# Editing a minibinder against a MaoC-like domain-containing protein

The starting design is an 87-residue minibinder that sits against a MaoC-like domain-containing protein by way of a strand, a loop and a helix. All structures and binding outcomes described here come from computational prediction, not from experiment.

Target sequence, which may be one domain of the protein: MKFADLRAGMVITGGPLQVTEAEILEFARKFDPQWFHTDVQRAAEGRWGGLIASGWHTCALAMRMAVDAILHDSESFGSPGLGEVSWRVPVRPGDTLTLHARVQGARVSASRNDLGIVNWAWVVDNQHGETVLELDATSLFDLSGDS

Starting binder sequence: SEVVRAFEASSGDITVTVEEFDDGSVRVRFENEDPDEDSPNGHIVFMMQLMMGAQLYDAMRADGDDEEIQRFLQEMLEELVARLESS

Structure prediction before any mutation:
């Protein structure tokens, strides 16, 4: 999507994206090899009652859905940060995730006419309507090519 | 859901609040008194904030005690502020 397509009150949907046990193990073995992300039998006997995805993997899944639905062919070039992020329900093998990105506001920077600023909230839900991840952030769009 | 643990740290203009809820969810909030909305290096800040949140989430999941979690929070926040001041 282009910056000009984004307006306050819009909700853009990303996904669905299914998460497999094999993907959870592959990510965690490389990047977050804690036992509750990599040891299926030990995770099943632990406090989580089963394998859960790394919190990092959950963020990567959210970003993948946002890229596919919104950012991949956009003027987006970065973010000055986020205000709040919550990891809620863990992601488990076989979960199907959906992203809902609500545009809170979109404006041209008061100090730079080639800079678009989007404030939005991202919510990732599983197949049961439970929130797995939510955040609010600001995204920056390079408008210098819009002439 | 009810908050069962909470942590706060400040460095420079940034305050970070971390809350753990009785259902195991974790919320991390960043307050910045004077954010640079125009920064072309903003993608580093966003990724560092996600890294902080994920590390804190994992520390709480590993049954990290309050002192350990407070130390991680303070150390990561100081690294974030150092990156912002050097850019």
């Amino acid at each position: 999507m282009k910056f000009a397509d984004l307006r306050a009150g819009m909700v853009i949907t990303g996904g669905p994206l299914q998460v497999t046990e094999a993907e959870i193990l592959e990510f965690a073995r490389k990047f977050d090899p804690q036992w509750f992300h990599t040891d299926v039998q030990r995770a099943a006997e632990g406090r989580w009652g089963g394998l859960i995805a790394s919190g990092w993997h959950t963020c990567a899944l959210a970003m993948r859905m946002a890229v596919d639905a919104i950012l991949h062919d956009s003027e987006s070039f970065g973010s000055p940060g986020l205000g709040e992020v919550s990891w809620r329900v863990p992601v488990r093998p076989g979960d199907t995730l959906t992203l809902h990105a609500r545009v809170q506001g979109a404006r041209v920077s008061a100090s730079r006419n080639d800079l678009g600023i989007v404030n939005w909230a991202w919510v990732v839900d599983n197949q049961h309507g439970e929130t797995v991840l939510e955040l609010d952030a600001t995204s920056l769009f390079d408008l210098s090519g819009d002439s | 859901s009810e908050v069962v643990r909470a942590f706060e740290a400040s460095s420079g203009d940034i305050t970070v609040t971390v809350e753990e809820f009785d259902d195991g969810s974790v919320r991390v909030r960043f307050e910045n008194e004077d954010p640079d909305e125009d920064s072309p290096n903003g993608h580093i800040v966003f990724m560092m904030q996600l890294m902080m949140g994920a590390q804190l989430y994992d520390a709480m999941r590993a049954d990290g005690d309050d002192e350990e979690i407070q130390r991680f929070l303070q150390e990561m926040l100081e690294e974030l502020v150092a990156r912002l001041e050097s850019s």

The binder's third strand pairs with a target strand, with backbone hydrogen bonds joining binder Val26, Val28 and Phe30 to target Trp87, Val85 and Gly83. The loop that follows reaches target Arg107, Arg112 and Ser79. The binder's first helix then crosses a largely hydrophobic surface, placing Phe46 near target Met63 and Leu82, Ala54 against target Trp56, Tyr57 against target Trp87, and Arg61 against target Trp48.

## Round 1: E37P/A54T/Y57N

With E37P/A54T/Y57N, predicted affinity falls far below that of the starting design, which remains the running best. Before the edits, binder Glu37 in the loop forms a salt bridge with target Arg107. On the binder's first helix, Ala54 lies against target Gly55 and Trp56, and Tyr57 against target Gly55 and Trp87.

The variant cannot be placed reliably on the target, so its contacts are unknown. Proline removes a charge, threonine adds a branch where space may be tight, and asparagine gives up an aromatic ring. Any of these could contribute.

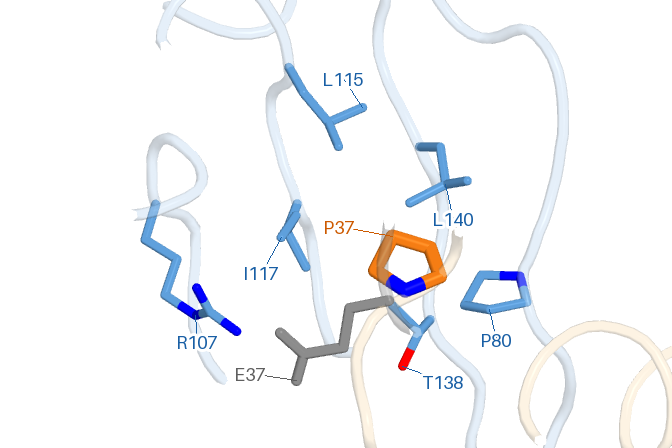
Binder edit E37P is overlaid on the earlier pose near target Arg107, Leu115 and Ile117, with the old side chain in gray, the new one in orange and target residues in blue. Each close-up shows one of several predicted models, with close polar atoms joined by dashes; the text follows the consensus of the predictions, so the two can differ.

## Round 2: M51Q

M51Q is predicted to weaken binding and is not kept. In the running best, binder Met51 on the first helix rests against target Trp56, whereas the variant has no dependable placement. Glutamine is about as long as methionine but ends in a polar amide, which probably makes it a poorer partner for the tryptophan ring.

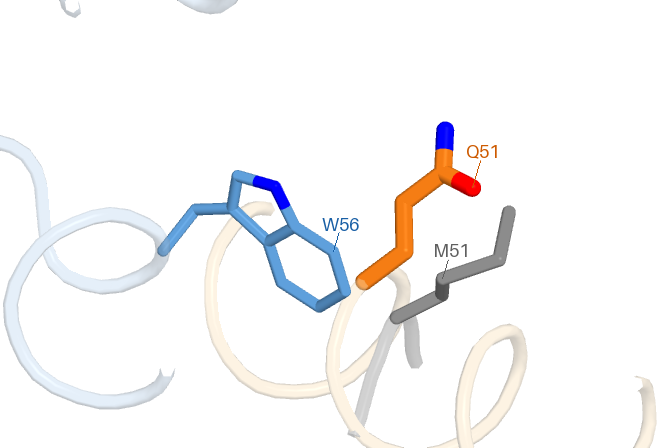
Binder edit M51Q is shown beside target Trp56.

## Round 3: E37H/R61W

Computed binding goes down sharply with E37H/R61W, and both edits are dropped. Histidine, mostly uncharged at neutral pH, is unlikely to preserve the salt bridge from binder Glu37 to target Arg107. Near the end of the first helix, tryptophan replaces the flexible binder Arg61, which leans on target Trp48, with a broad, rigid ring that may not fit. The variant's position is too uncertain to tell these explanations apart.

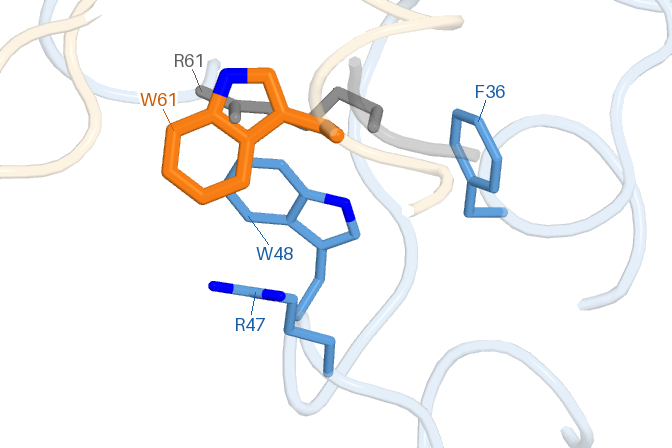
Binder edit R61W appears with target Phe36, Arg47 and Trp48.

## Round 4: F30Q/G42V

For F30Q/G42V, predicted affinity is much lower, so the starting design stays in place. Binder Phe30 on the third strand covers target Leu82 while its backbone bonds to target Gly83. Binder Gly42, in the loop, only grazes target Ser79, Pro80 and Gly81.

No trustworthy complex emerges for the variant. Glutamine may cost hydrophobic contact, and valine may crowd the loop or forbid a backbone shape that glycine allows.

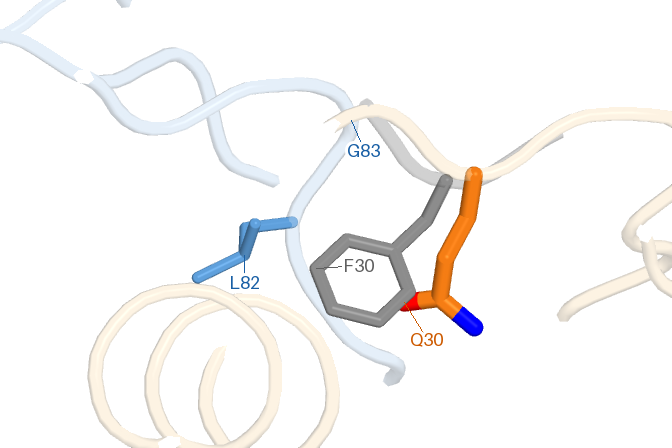
Binder edit F30Q is superimposed on the earlier pose beside target Leu82 and Gly83.

## Round 5: E19T/P40V/M51Q

The combination E19T/P40V/M51Q is predicted to weaken binding greatly and is set aside. Neither binder Glu19, on the second strand, nor binder Pro40, in the loop, touches the target consistently, while binder Met51 meets target Trp56. The loss is larger than with M51Q alone, which suggests that at least one of the other edits adds a cost, perhaps by loosening the loop. With the variant's placement unresolved, contacts cannot confirm this.

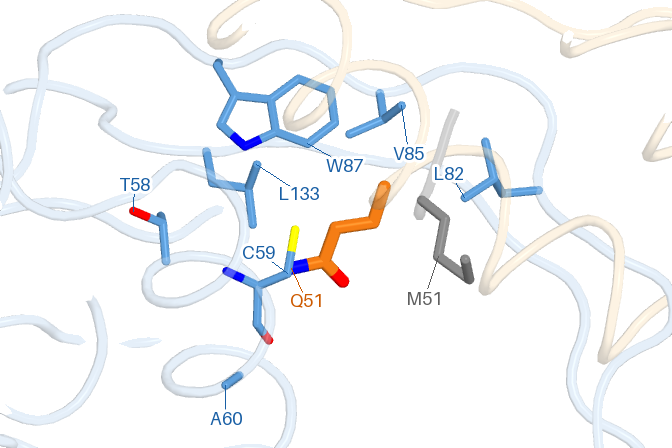
Binder edit M51Q, laid onto the earlier pose, is drawn with target Cys59, Leu82, Val85 and Trp87.

## Round 6: S25G

Predicted affinity falls with S25G, and the running best is unchanged. Binder Ser25 on the third strand sits against target Arg88, and the glycine variant finds no well-defined position. Glycine removes the side chain and makes the backbone more flexible, which may fray the strand pairing in this particular design.

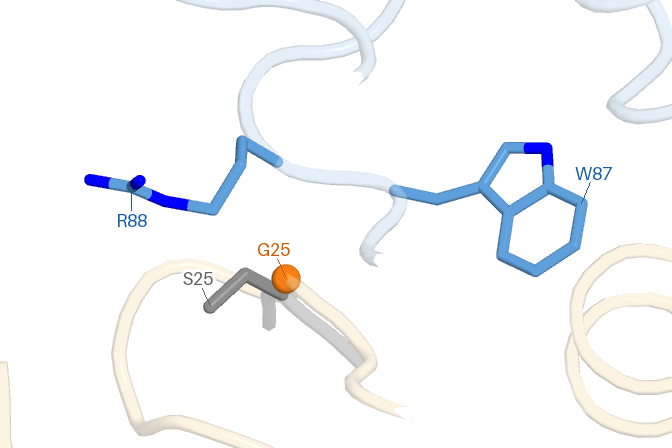
Binder edit S25G is overlaid on the earlier pose next to target Trp87 and Arg88.

## Round 7: E37D/H43V

E37D/H43V sends computed binding steeply down and is not carried forward. Both positions lie in the binder's loop, where Glu37 pairs with target Arg107 and the His43 backbone bonds to that of target Ser79. Aspartate keeps the charge but has less reach, and branched valine could shift the backbone away from its partner. Both ideas are inferences, since the variant does not settle convincingly on the target.

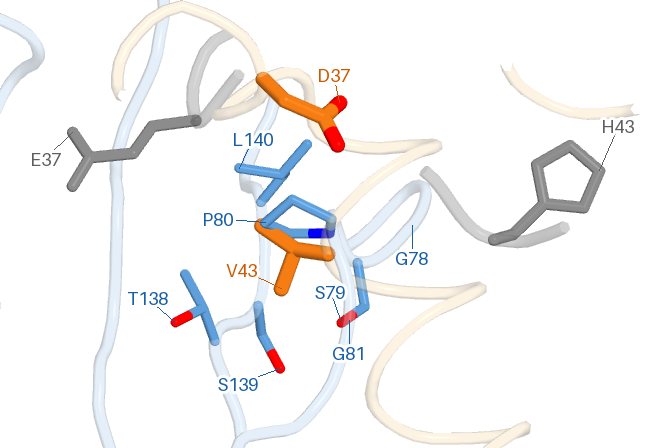
Binder edits E37D/H43V are laid onto the earlier pose near target Ser79, Pro80, Gly81 and Leu140.

## Round 8: P40L/V45A

Predicted affinity is far lower with P40L/V45A, leaving the starting design as the running best. Binder Pro40 has no persistent target contact, and binder Val45, at the start of the first helix, merely brushes target Pro80 and Gly81. These sparse contacts do not explain the loss, and the variant gives no reliable new ones. The original residues may help shape the passage from loop to helix.

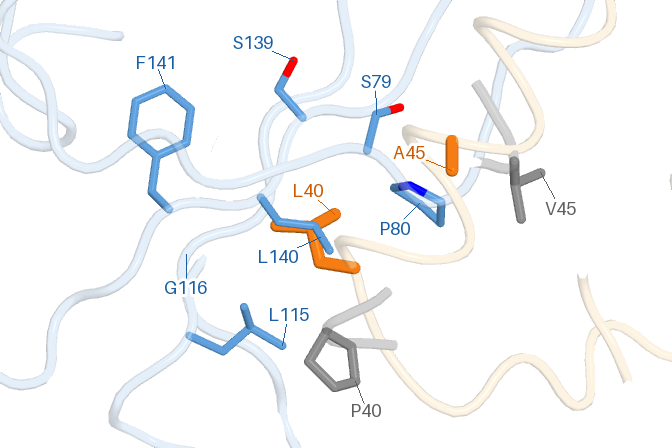
Binder edits P40L/V45A are superimposed on the earlier pose with target Ser79, Pro80, Leu115 and Leu140.

## Round 9: R61L/M76A

With R61L/M76A, predicted affinity rises, and the variant becomes the running best. Where binder Arg61 meets only target Trp48, Leu61 nestles among target Phe36, Trp48 and Ile52. A compact, uncharged side chain plausibly suits this hydrophobic cluster, whereas the tryptophan of round 3 may be too bulky, although it was not tested alone.

Binder position 76, on the second helix, makes no lasting target contact as methionine or alanine. The contacts therefore point toward R61L, but an effect of M76A on the binder's fold cannot be excluded.

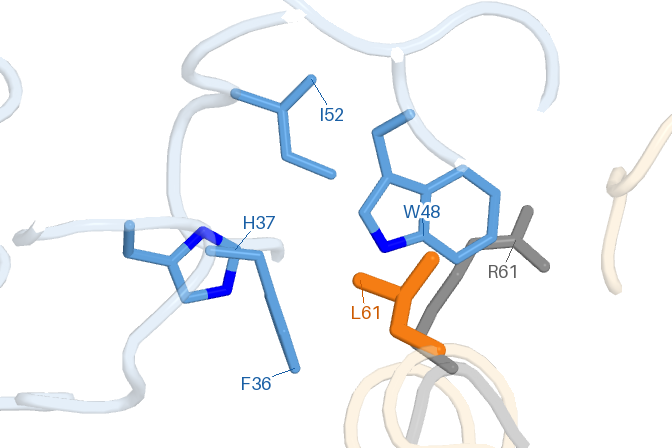
Binder edit R61L is shown among target Phe36, His37, Trp48 and Ile52.

## Round 10: Y57L

On its own, Y57L is predicted to weaken binding severely, so the tyrosine stays. Binder Tyr57 on the first helix lies against target Gly55 and Trp87, and the leucine variant cannot be positioned with confidence. Hydrophobic character alone appears insufficient here, and the reach and flat face of the ring probably matter. The loss in round 1, which includes Y57N, is consistent with this reading.

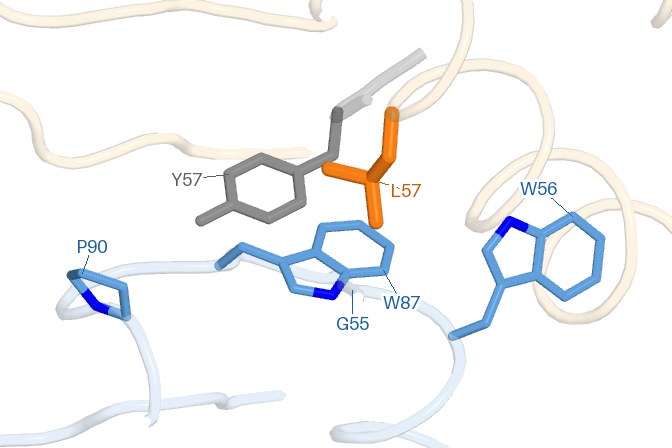
Binder edit Y57L is overlaid on the earlier pose beside target Gly55, Trp56, Trp87 and Pro90.

## Round 11: R27V/F30Q

Computed binding goes down by a wide margin with R27V/F30Q, and neither edit is retained. On the binder's third strand, Arg27 lies along target Glu84 and forms a salt bridge with it, while Phe30 contacts target Leu82 and Gly83. Valine suits a strand but has no charge, and glutamine again removes the ring. The variant's binding mode is uncertain, but the result suggests that the strand needs side-chain support as well as backbone pairing.

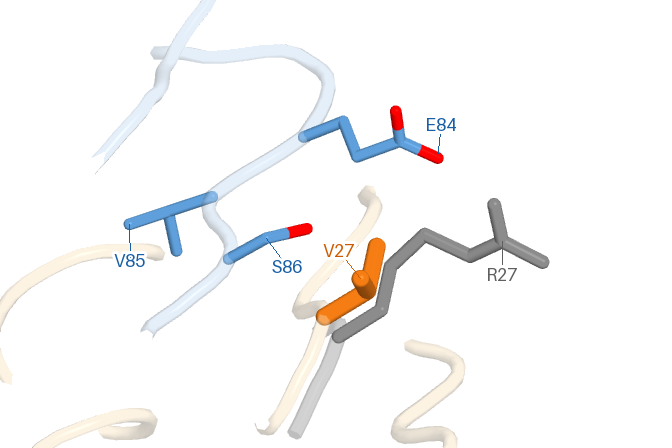
Binder edit R27V, laid onto the earlier pose, appears with target Glu84, Val85 and Ser86.

## Round 12: V26Y

V26Y makes predicted affinity fall sharply and is discarded. Binder Val26 takes part in the strand pairing through a backbone hydrogen bond with target Trp87, and no credible arrangement is found for the variant. Tyrosine could in principle make the same bond, so that contact does not account for the loss. Its much larger side chain may crowd the interface or disturb the binder's own packing.

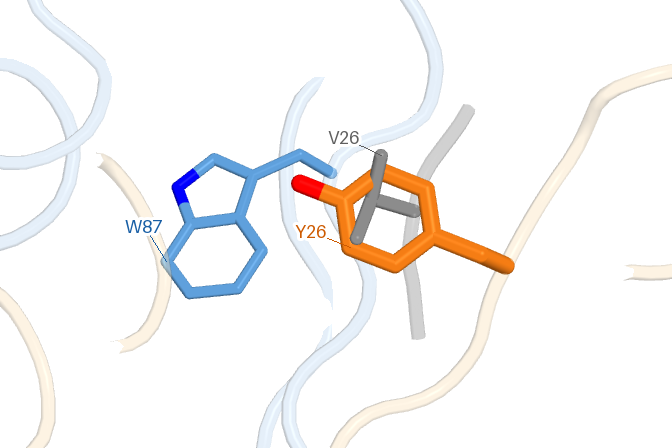
Binder edit V26Y is drawn next to target Trp87.

## Round 13: I44D

Predicted affinity is much higher with I44D, which joins R61L/M76A in the running best. Binder Ile44, just before the first helix, has no regular target contact, and Asp44 only skims target Ser79. Elsewhere, binder Gln49 loses its contact with target Gly81, and binder Asp58 loses its hydrogen bond to target Gln34.

The contacts do not explain so large a gain. Aspartate often caps the start of a helix by accepting hydrogen bonds from free backbone amides, so it may steady the segment that carries binder Phe46 onto the target.

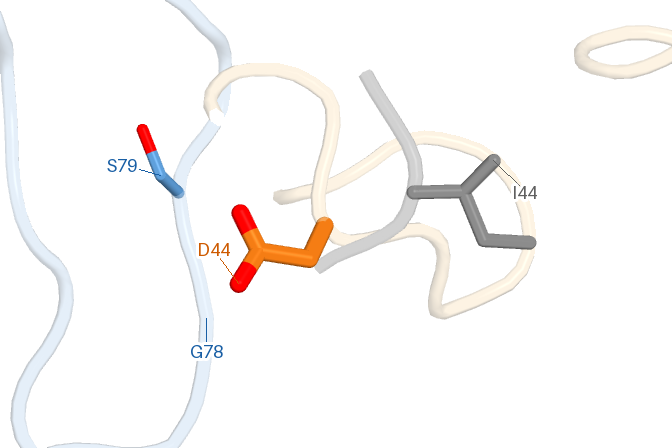
Binder edit I44D is shown near target Gly78 and Ser79.

## Round 14: P35Y/G53A/A59L

Together, P35Y/G53A/A59L are predicted to strengthen binding, and all three enter the running best. In the binder's loop, Tyr35 rests on target Pro80, where Pro35 has no stable partner. On the first helix, binder Ala53 presses against target Trp87, which Gly53 scarcely reaches. Binder position 59 has no consistent target contact before or after.

Other contacts form too: binder Arg29 lies against target Glu84, and the backbones of binder Glu37 and Asp38 hydrogen-bond to target Arg107 and Ser109, respectively. Aromatic rings stack well on proline, and alanine can fill a small gap while favoring a helix, but no single edit can be credited.

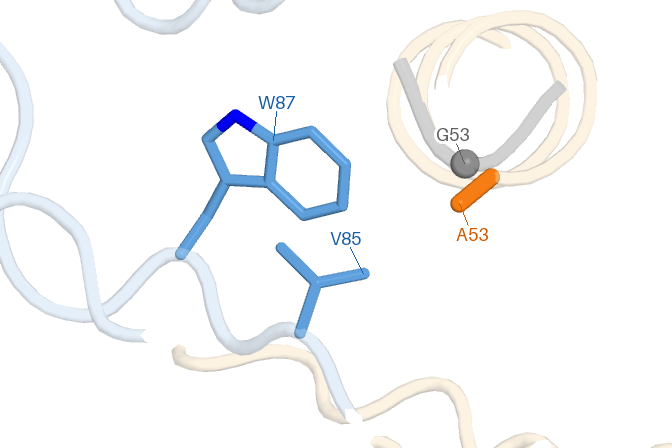
Binder edit G53A appears beside target Val85 and Trp87.

## Round 15: D13G/S25G

D13G/S25G leaves predicted affinity essentially unchanged, and the running best stands. Binder position 13, in a loop, does not steadily engage the target in either form. Binder Ser25 sits against target Arg88, whereas Gly25 has only glancing contact with target Trp87 and Arg88.

S25G alone lowers predicted affinity in round 6, so its cost seems to depend on context. The interface may now be secure enough to tolerate it, or D13G may compensate.

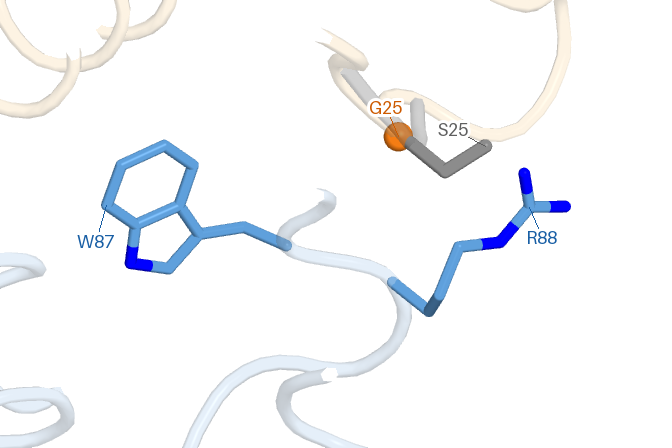
Binder edit S25G is drawn with target Trp87 and Arg88.

## Round 16: R27I/F30L/L50R

With R27I/F30L/L50R, computed binding goes down heavily, and the edits are not adopted. In the running best, binder Arg27 pairs with target Glu84, binder Phe30 covers target Leu82, and binder Leu50 on the first helix fits among target Cys59, Leu82 and Val85.

The variant lacks a reliable placement. Burying arginine in that hydrophobic patch is likely to be costly, although removing the strand's salt bridge and aromatic ring could matter as much.

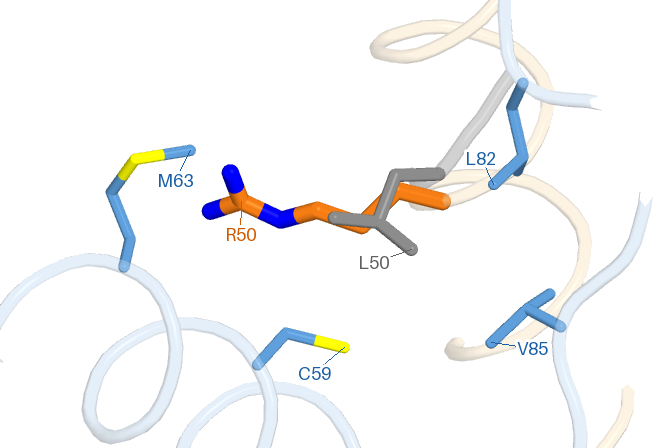
Binder edit L50R is superimposed on the earlier pose among target Cys59, Met63, Leu82 and Val85.

## The final design: P35Y/I44D/G53A/A59L/R61L/M76A

The overall best is the design from round 14. Its predicted affinity is far higher than that of the starting design, and its interface is modelled with confidence.

Final binder sequence: SEVVRAFEASSGDITVTVEEFDDGSVRVRFENEDYDEDSPNGHDVFMMQLMMAAQLYDLMLADGDDEEIQRFLQEALEELVARLESS

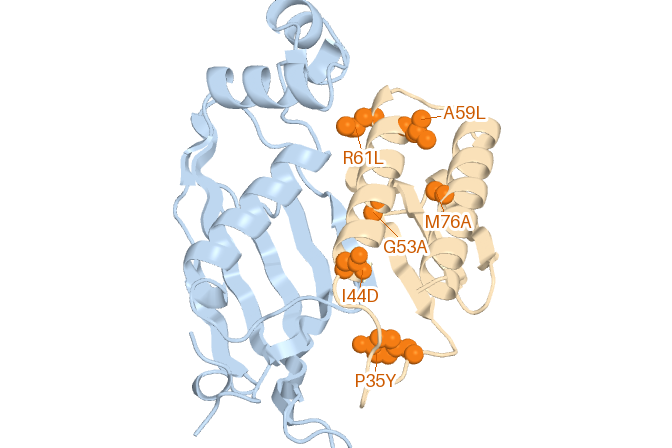
The whole final complex is shown with the target in pale blue, the binder in pale orange and the side chains that differ from the start as orange spheres.

## What this target wants from a binder

The predictions favor a strand that pairs with target Gly83 through Trp87. On the binder, that means a compact Val26, a positive Arg27 facing target Glu84, and an aromatic Phe30 over target Leu82, although the last two are changed only in combination with other edits.

Along the helix, they favor nonpolar side chains sized to each site. Binder Phe46 and Leu50 occupy the patch around target Leu82, binder Met51 meets target Trp56, and the binder's small Ala53 and Ala54 and aromatic Tyr57 lie against target Trp87. Binder Leu61 suits the cluster of target Phe36, Trp48 and Ile52. In the binder's loop, Asp44 gives the clearest predicted gain, possibly as a helix cap, and Tyr35 offers a ring to target Pro80.

The predictions disfavor glutamine at binder position 51, leucine at 57 and tyrosine at 26. Less directly, they argue against a charge at binder position 50 and against the substitutions tried at loop positions 37, 40, 42 and 43. A residue with little target contact can still have a large effect on predicted binding.